# Nanobody mutations against a KTSC domain

A helical methionine, with phenylalanines and a small alanine for neighbours, marks the site on this target, a KTSC domain-containing protein from Gammaproteobacteria. All structures and outcomes here are model predictions, plausible but untested by experiment.

Target sequence: MNMIPVRSSAIRAIGYDTDTNQLGIQFTSHSTIYTFYNVPFRVFNELMAAPSKGNYYHAYIEGNYKG

Starting nanobody: QVQLVESGGGLVQPGGSLRLSCVASGFTSYSYTFYLMGWFRQAPGKEREGLSRITSTSSGYTSYSDSVKGRFTISRDNAKNTVYLQMNSLKPEDTAVYYCARIEYDLKLGTETVYWGQGTQVTVSS

Folding the sequences together gives this model.
């Protein structure tokens, strides 16, 4: 999974695998890439469009997808 | 070859409205890339500020910065390759050059590329 650097106080980089529907998130607090499974492309696309990626993560991703 | 062209800027009084347009041409889509369209602005001596984004999907998820939420509306017409920004309840602090942007992501390379229009001036003054 290739990670895309983003401008966010909470998230350093985001990646998505269209073949596996896996979402990767690297938080600014450490180097680990967290993988979320069965994430629709729509959710990834919305995350990239969000004005606060941290707020989007907490509202729509955290606790909603295994990972 | 790729081009974004903004129009619709001008001088308006506080409380007024303007509608900006952005026509896109020459862009090619690939299965491993996707994009957003967005509106940004920059006042003299300030950093460029993101205002609104819209996803490329047919349903079109939209987002807004706190500074414009409730006053500005982004929309698109896919048949015309055009994105709009409806600006209502304009204030003097909205005075800036407004830019259309296409934000492309390459999932194979892990890159973001931003294509900018030339900008259109919006001036809100008594």
């Amino acid at each position: 999974m290739n990670m895309i650097p983003v401008r966010s106080s909470a998230i350093r980089a985001i990646g998505y695998d269209t073949d596996t529907n896996q979402l990767g998130i690297q938080f600014t607090s450490h180097s680990t890439i967290y993988t979320f499974y069965n994430v629709p492309f729509r959710v990834f696309n919305e995350l990239m469009a969000a004005p606060s990626k941290g707020n989007y993560y907490h509202a729509y991703i955290e606790g909603n997808y295994k990972g | 070859q790729v081009q974004l062209v903004e129009s619709g800027g001008g001088l308006v009084q506080p409380g007024g409205s303007l509608r900006l347009s952005c026509v896109a041409s020459g862009f090619t889509s690939y299965s491993y890339t996707f994009y957003l369209m967005g509106w940004f602005r920059q006042a003299p001596g300030k950093e460029r500020e993101g205002l609104s984004r819209i996803t490329s999907t047919s349903s079109g998820y939209t987002s807004y910065s706190d500074s414009v939420k409730g006053r500005f509306t982004i929309s698109r017409d896919n048949a015309k390759n055009t994105v709009y920004l409806q600006m209502n309840s304009l204030k003097p602090e909205d005075t800036a050059v407004y830019y259309c942007a296409r934000i492309e992501y390459d999932l194979k390379l892990g890159t973001e590329t931003v294509y900018w229009g030339q900008g259109t001036q919006v001036t809100v003054s008594s």

Numbering is sequential along each chain, not by an antibody scheme, and all mutations are in the binder. Each mutant is compared with the reference, the best design so far, which is initially the starting nanobody.

## 1. Positions 34, 61, 105 and 110

This mutant combines F to W at position 34, Y to I at 61, Y to M at 105 and G to D at 110, and ranks far lower. In the reference, binder F34 lies against target F41, F44, N45 and M48, while binder Y105 covers target I4 and M48. The mutant has no reliable pose, so disturbed aromatic packing is only a possible cause.

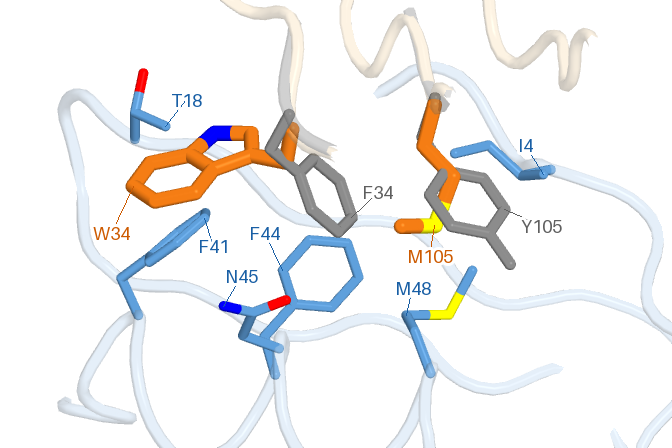
F to W at 34 and Y to M at 105, overlaid on the reference pose near target I4, F41 and M48, with old side chains gray, new ones orange and target residues blue. These views use one predicted model apiece and draw its polar contacts as dashes; the text goes by what most predictions agree on, which may be fewer bonds.

## 2. Positions 105 and 107

Y to F at position 105 with L to Y at 107 is predicted to be severely damaging. The first removes a hydroxyl beside target I4 and M48, and the second puts a larger ring where leucine meets target F44. Both keep much of their hydrophobic character, yet the complex cannot be modelled confidently.

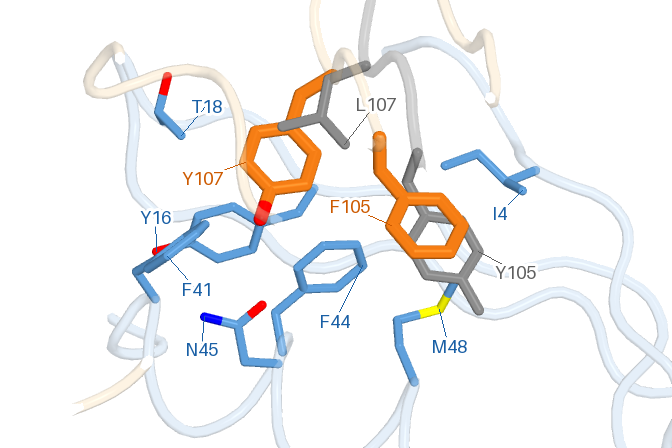
L to Y at 107 and Y to F at 105, near target I4, F44 and M48.

## 3. Positions 53, 61, 107 and 109

With R to L at position 53, Y to K at 61, L to P at 107 and L to N at 109, the nanobody is predicted to bind much more weakly. Binder R53 and Y61 normally rest on target A49. No dependable pose emerges, but losing the tyrosine ring may uncover that alanine, and proline may distort CDR3.

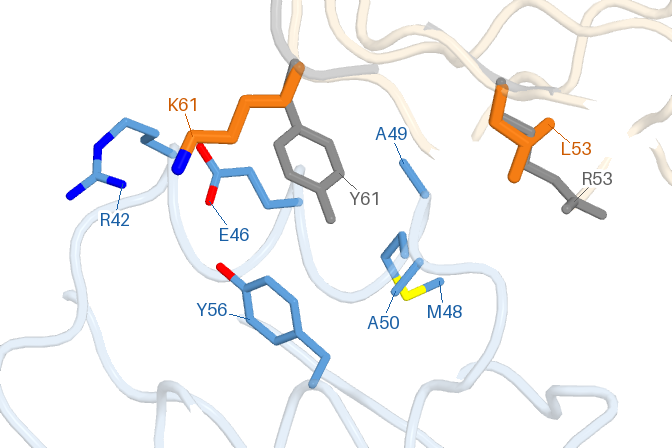
Y to K at 61 and R to L at 53, overlaid on the reference pose near target E46 and A49.

## 4. Positions 32, 34, 36 and 110

Y to D at position 32, F to Y at 34, L to I at 36 and G to P at 110 together rank far lower. In the reference, binder F34 and L36 share target M48, while binder Y32 makes no lasting contact. The mutant's placement is uncertain, and no single mutation can be blamed.

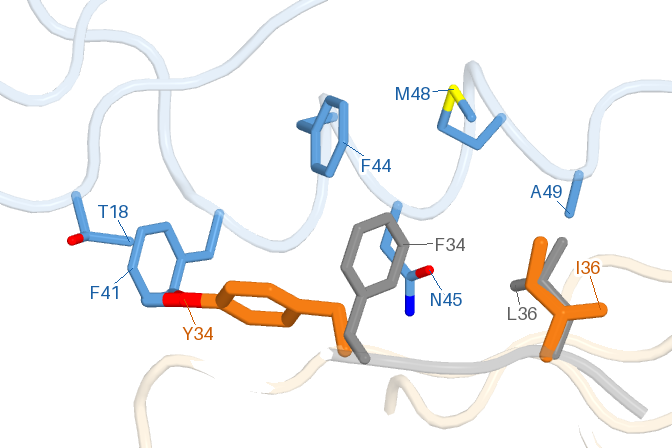
F to Y at 34 and L to I at 36, near target F41, M48 and A49.

## 5. Positions 34, 36, 107 and 109

The mutations are F to Y at position 34, L to I at both 36 and 107, and L to Y at 109. Predicted binding is much weaker. Binder Y34 keeps only target F41, and binder I36 only target A49, so both positions lose target M48. Binder I107 still meets target F44. The added hydroxyl at 34 may fit poorly on this largely nonpolar patch.

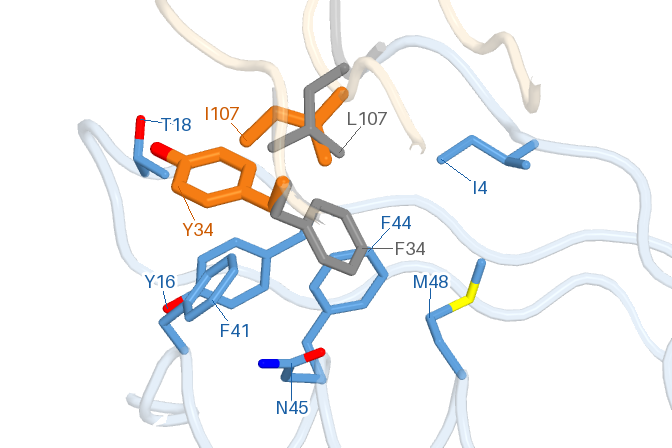
L to I at 107 and F to Y at 34, near target F41, F44 and M48.

## 6. Positions 57, 61, 110 and 111

Combining T to L at position 57, Y to L at 61, G to V at 110 and T to F at 111 is predicted to be very damaging. Binder Y61 had covered target E46 and A49, whereas the others only grazed the surface. Extra hydrophobic bulk at those margins apparently does not replace the ring, although no trustworthy pose shows why.

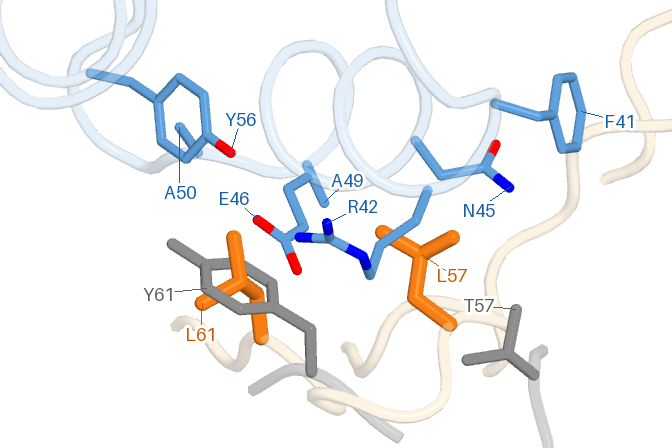
Y to L at 61 and T to L at 57, near target N45, E46 and A49.

## 7. Positions 34 and 110

F to Y at position 34 plus G to P at 110 ranks far below the reference. Binder G110 ordinarily skims target N2 through P5, where a rigid proline may be hard to accommodate. The new contacts are unresolved, but this pair suffices for a large loss without the other changes of mutant 4.

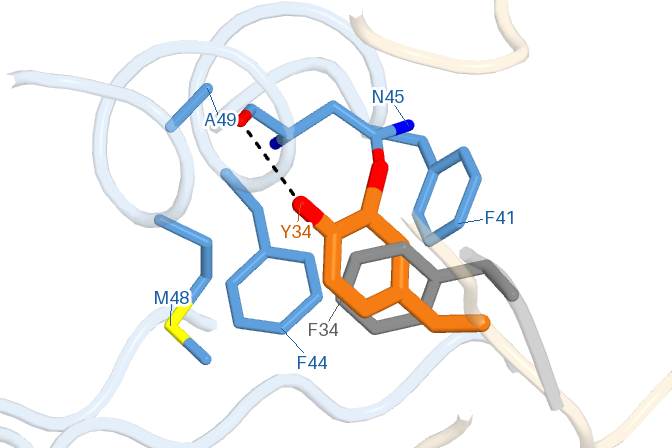
F to Y at 34, near target F41, F44, N45 and M48.

## 8. Positions 36 and 55

With L to I at position 36 and T to V at 55, the nanobody is predicted to bind more tightly, and it becomes the reference. Binder I36 retains target M48 and A49, and binder V55 retains target N45. Nearby, binder S59 gains packing against target R42 and a hydrogen bond to target E46. Valine trades threonine's hydroxyl for a methyl, which may help seat CDR2 on the helix, though the credit cannot be divided between the mutations.

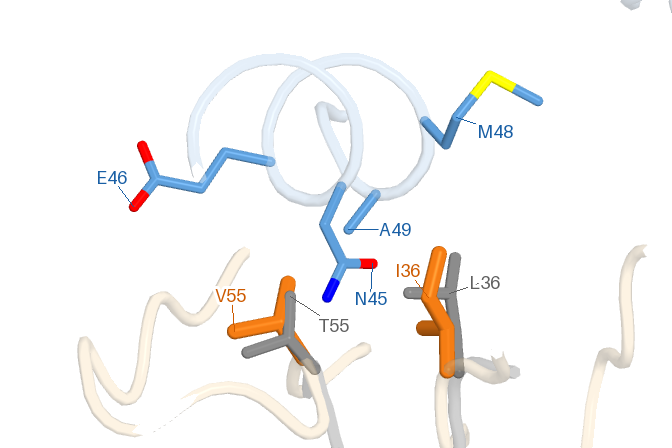
L to I at 36 and T to V at 55, near target N45, E46, M48 and A49.

## 9. Positions 55 and 105

V to S at position 55 with Y to N at 105 is predicted to be strongly damaging. Smaller polar groups replace the valine on target N45 and the ring on target I4 and M48. Lost nonpolar packing is a reasonable guess, as the mutant finds no convincing pose.

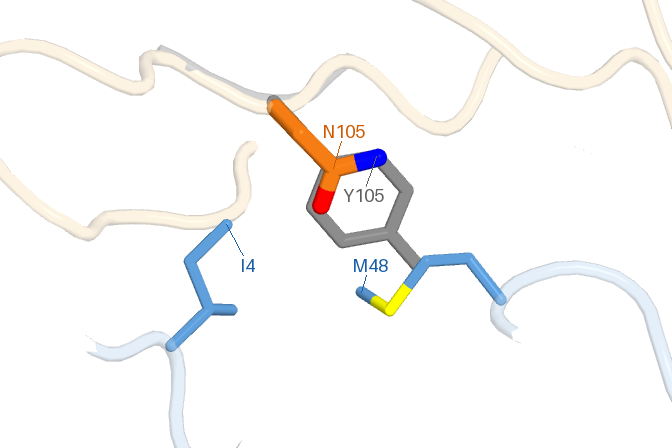
Y to N at 105, near target I4 and M48.

## 10. Positions 36, 108, 110 and 112

This mutant carries I to V at position 36, K to Q at 108, G to R at 110 and E to D at 112, and ranks much lower. Binder K108 bonds to target N2 through its backbone, which glutamine could also do. The shorter valine and bulky arginine are therefore likelier suspects, but the pose is too uncertain to tell.

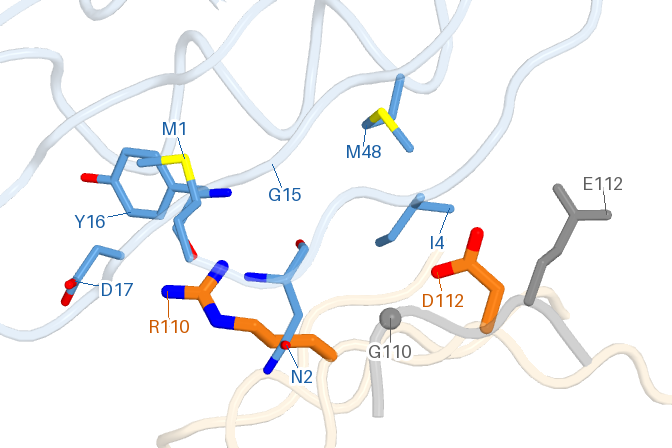
G to R at 110 and E to D at 112, overlaid on the reference pose near target N2 and I4.

## 11. Positions 31, 36, 55 and 107

After S to P at position 31, I to V at 36, V to T at 55 and L to V at 107, predicted binding is weaker. Binder V36 no longer reaches target M48, and binder V107 keeps target F44 but loses a backbone hydrogen bond to target N2. The binder's unchanged F34 leaves target F44, N45 and M48 for T18, suggesting that CDR1 slips across the site.

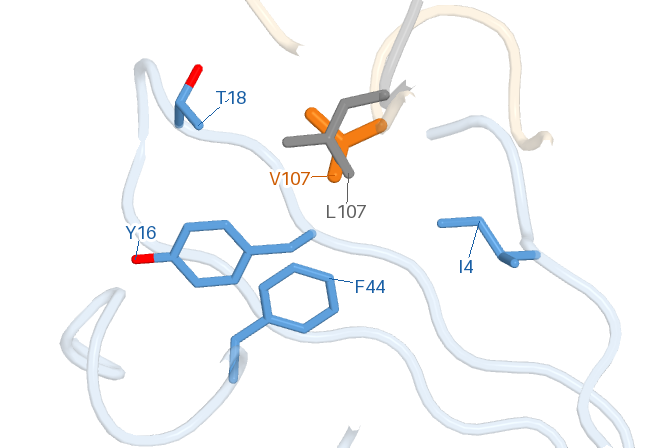
L to V at 107, near target I4, Y16, T18 and F44.

## 12. Positions 30, 34, 106 and 109

Y to S at position 30, F to A at 34, D to N at 106 and L to E at 109 are together predicted to be highly advantageous, and all pass into the reference. Binder A34 touches only target F41. Binder I36 loses target M48, and binder L107 loses its backbone bond to target N2.

In exchange, new backbone hydrogen bonds join binder S31 to target T18, and binder Y35 and S56 to target N45. Removing the ring plausibly lets the binder's backbone approach that asparagine, whose amide can both donate and accept hydrogen bonds. Binder S30, N106 and E109 make little or no contact, but may contribute indirectly.

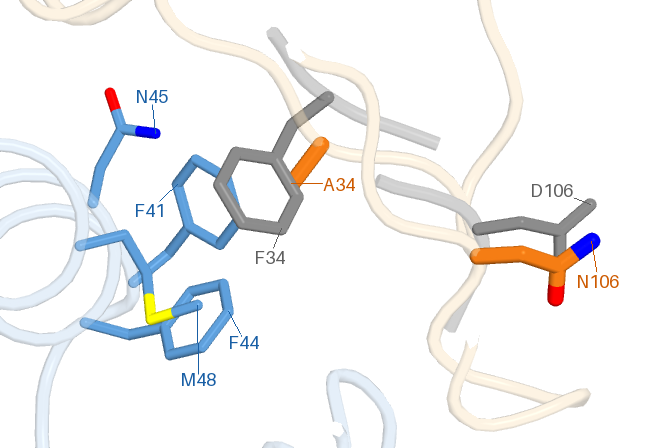
F to A at 34 and D to N at 106, with target F41, F44, N45 and M48.

## 13. Positions 59 and 106

S to W at position 59 with N to M at 106 ranks far lower. Binder S59 sits against target R42 and hydrogen bonds to target E46, while binder N106 only brushes target I4. Tryptophan probably cannot reproduce the small hydroxyl's fit, though its own contacts are unresolved.

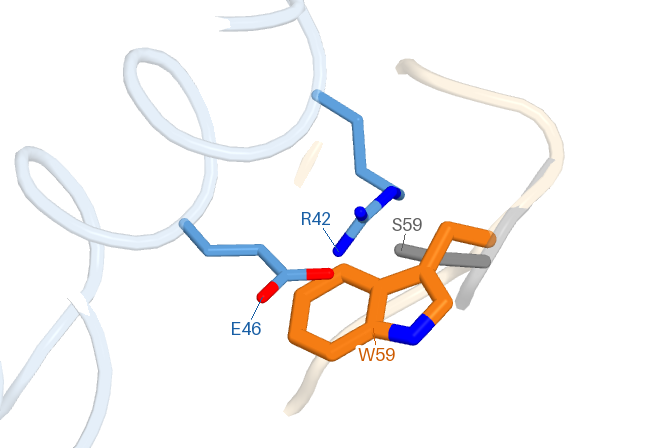
S to W at 59, overlaid on the reference pose near target R42 and E46.

## 14. Positions 36 and 110

Given I to V at position 36 and G to V at 110, the nanobody is predicted to bind far more weakly. One mutation trims the side chain on target A49, and the other adds a branched group beside the target's N-terminal loop. Without a credible pose, either could be responsible.

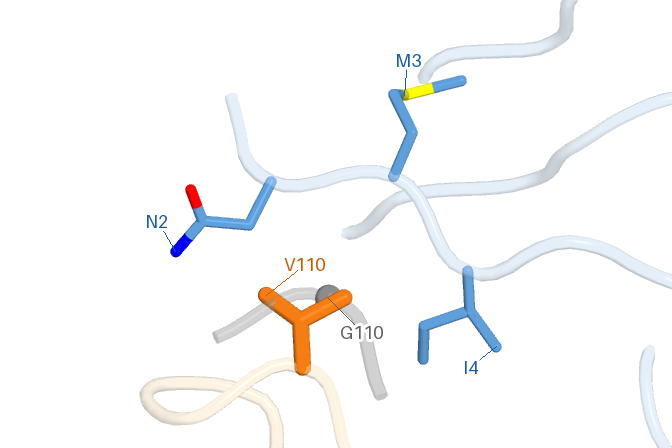
G to V at 110, near target N2, M3 and I4.

## 15. Positions 53, 57, 109 and 110

R to M at position 53, T to F at 57, E to L at 109 and G to V at 110 yield a mutant that ranks much lower. In the reference, binder T57 nestles against target F41 and N45, and binder R53 against target A49. A phenyl ring might crowd the hydrogen bonds around target N45, but the mutant cannot be placed reliably.

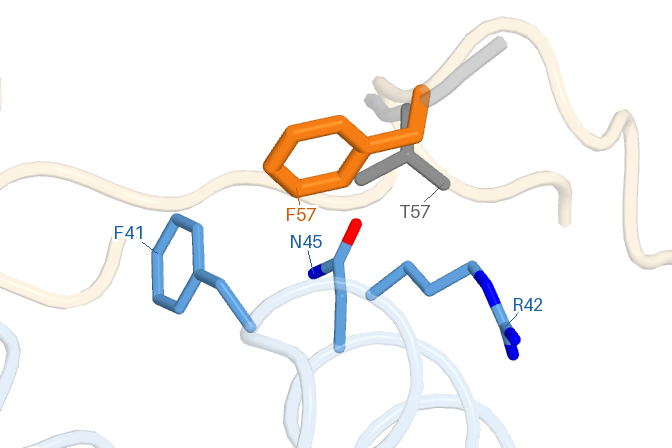
T to F at 57, near target F41, R42 and N45.

## 16. Positions 36 and 110

Pairing I to V at position 36 with G to P at 110 is predicted to be highly damaging. Binder V36 keeps target A49, binder P110 now presses on target N2, M3 and I4, and binder T57 gains target R42. However, binder S31 loses its bond to target T18, and binder S59 and L107 lose their packing on target R42 and Y16, respectively. Added contact at this edge seems to unseat the rest.

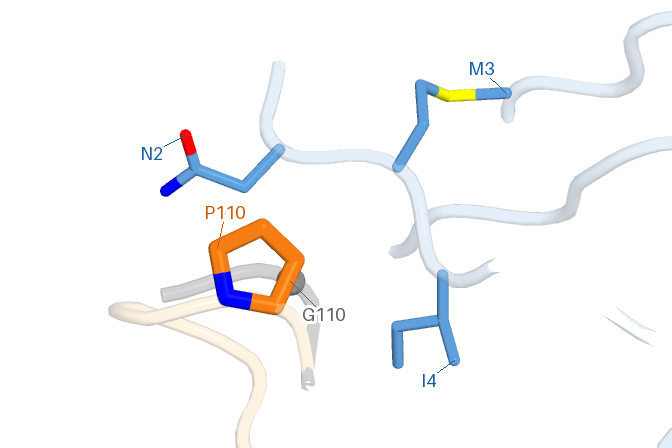
G to P at 110, near target N2, M3 and I4.

## 17. Positions 34 and 36

A to G at position 34 with I to L at 36 makes predicted binding much weaker. Binder L36 still meets target A49, but binder G34 scarcely reaches target F41. Binder S31 loses its bond to target T18, and binder Y61 loses target A50. Alanine's methyl may provide both packing and a backbone restraint that glycine lacks, although the leucine could also matter.

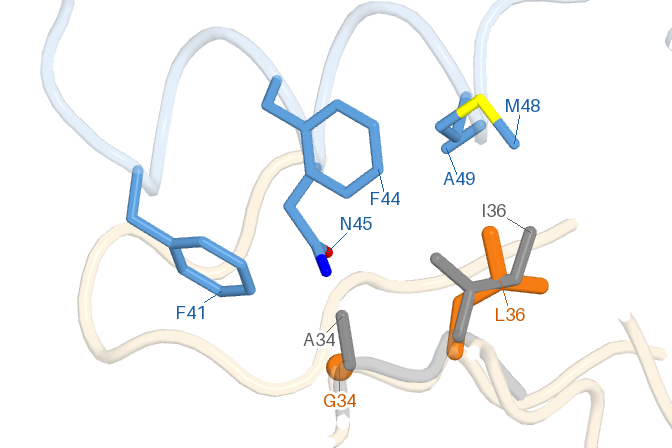
I to L at 36 and A to G at 34, near target F41, M48 and A49.

## 18. Positions 36 and 107

With I to V at position 36 and L to N at 107, the mutant ranks far lower. Binder L107 lies against target Y16 and F44, an aromatic surface that should suit leucine better than a polar amide. That reading is tentative, since the pose is uncertain and every mutant containing V36 ranks lower.

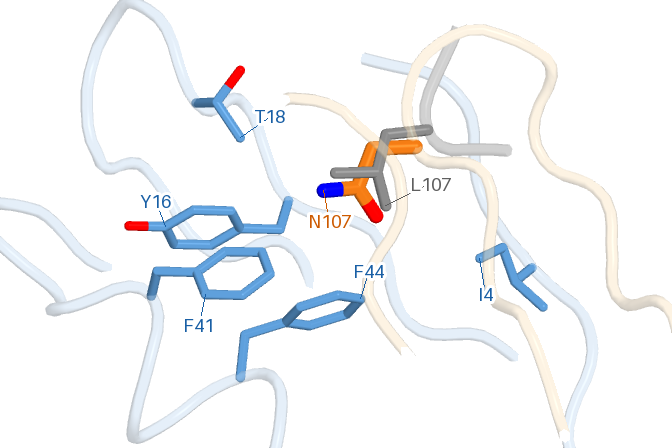
L to N at 107, near target Y16 and F44.

## What this target wants

The best design is mutant 12, which ranks far above the start. It carries I36 and V55 from mutant 8, plus S30, A34, N106 and E109.

Final sequence: QVQLVESGGGLVQPGGSLRLSCVASGFTSSSYTAYIMGWFRQAPGKEREGLSRIVSTSSGYTSYSDSVKGRFTISRDNAKNTVYLQMNSLKPEDTAVYYCARIEYNLKEGTETVYWGQGTQVTVSS

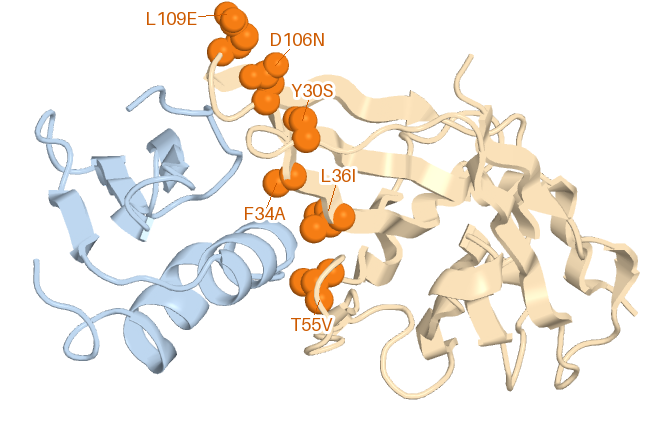
The final complex, with the target pale blue, the binder pale orange and side chains that differ from the start as orange spheres.

The predictions favor close polar contact with the target's helix, flanked by hydrophobic packing. Alanine at binder position 34 touches target F41 and appears to leave room for backbone bonds from binder Y35 and S56 to target N45, and from binder S31 to target T18. Compact side chains suit this part of CDR2: valine at 55, threonine at 57, and serine at 59 to bond with target E46.

Binder I36, R53 and Y61 surround target A49, whose backbone bonds to binder S63. In CDR3, the favored arrangement has tyrosine at 105 on target I4 and M48, leucine at 107 on target Y16 and F44, and the backbone of 108 bonded to target N2.

Because the mutations come in groups, individual warnings are inferences. The predictions disfavor large rings or glycine at binder position 34, valine at 36, bulk at 57 or 59, replacement of Y61, Y105 or L107, and every tested substitute for glycine at 110.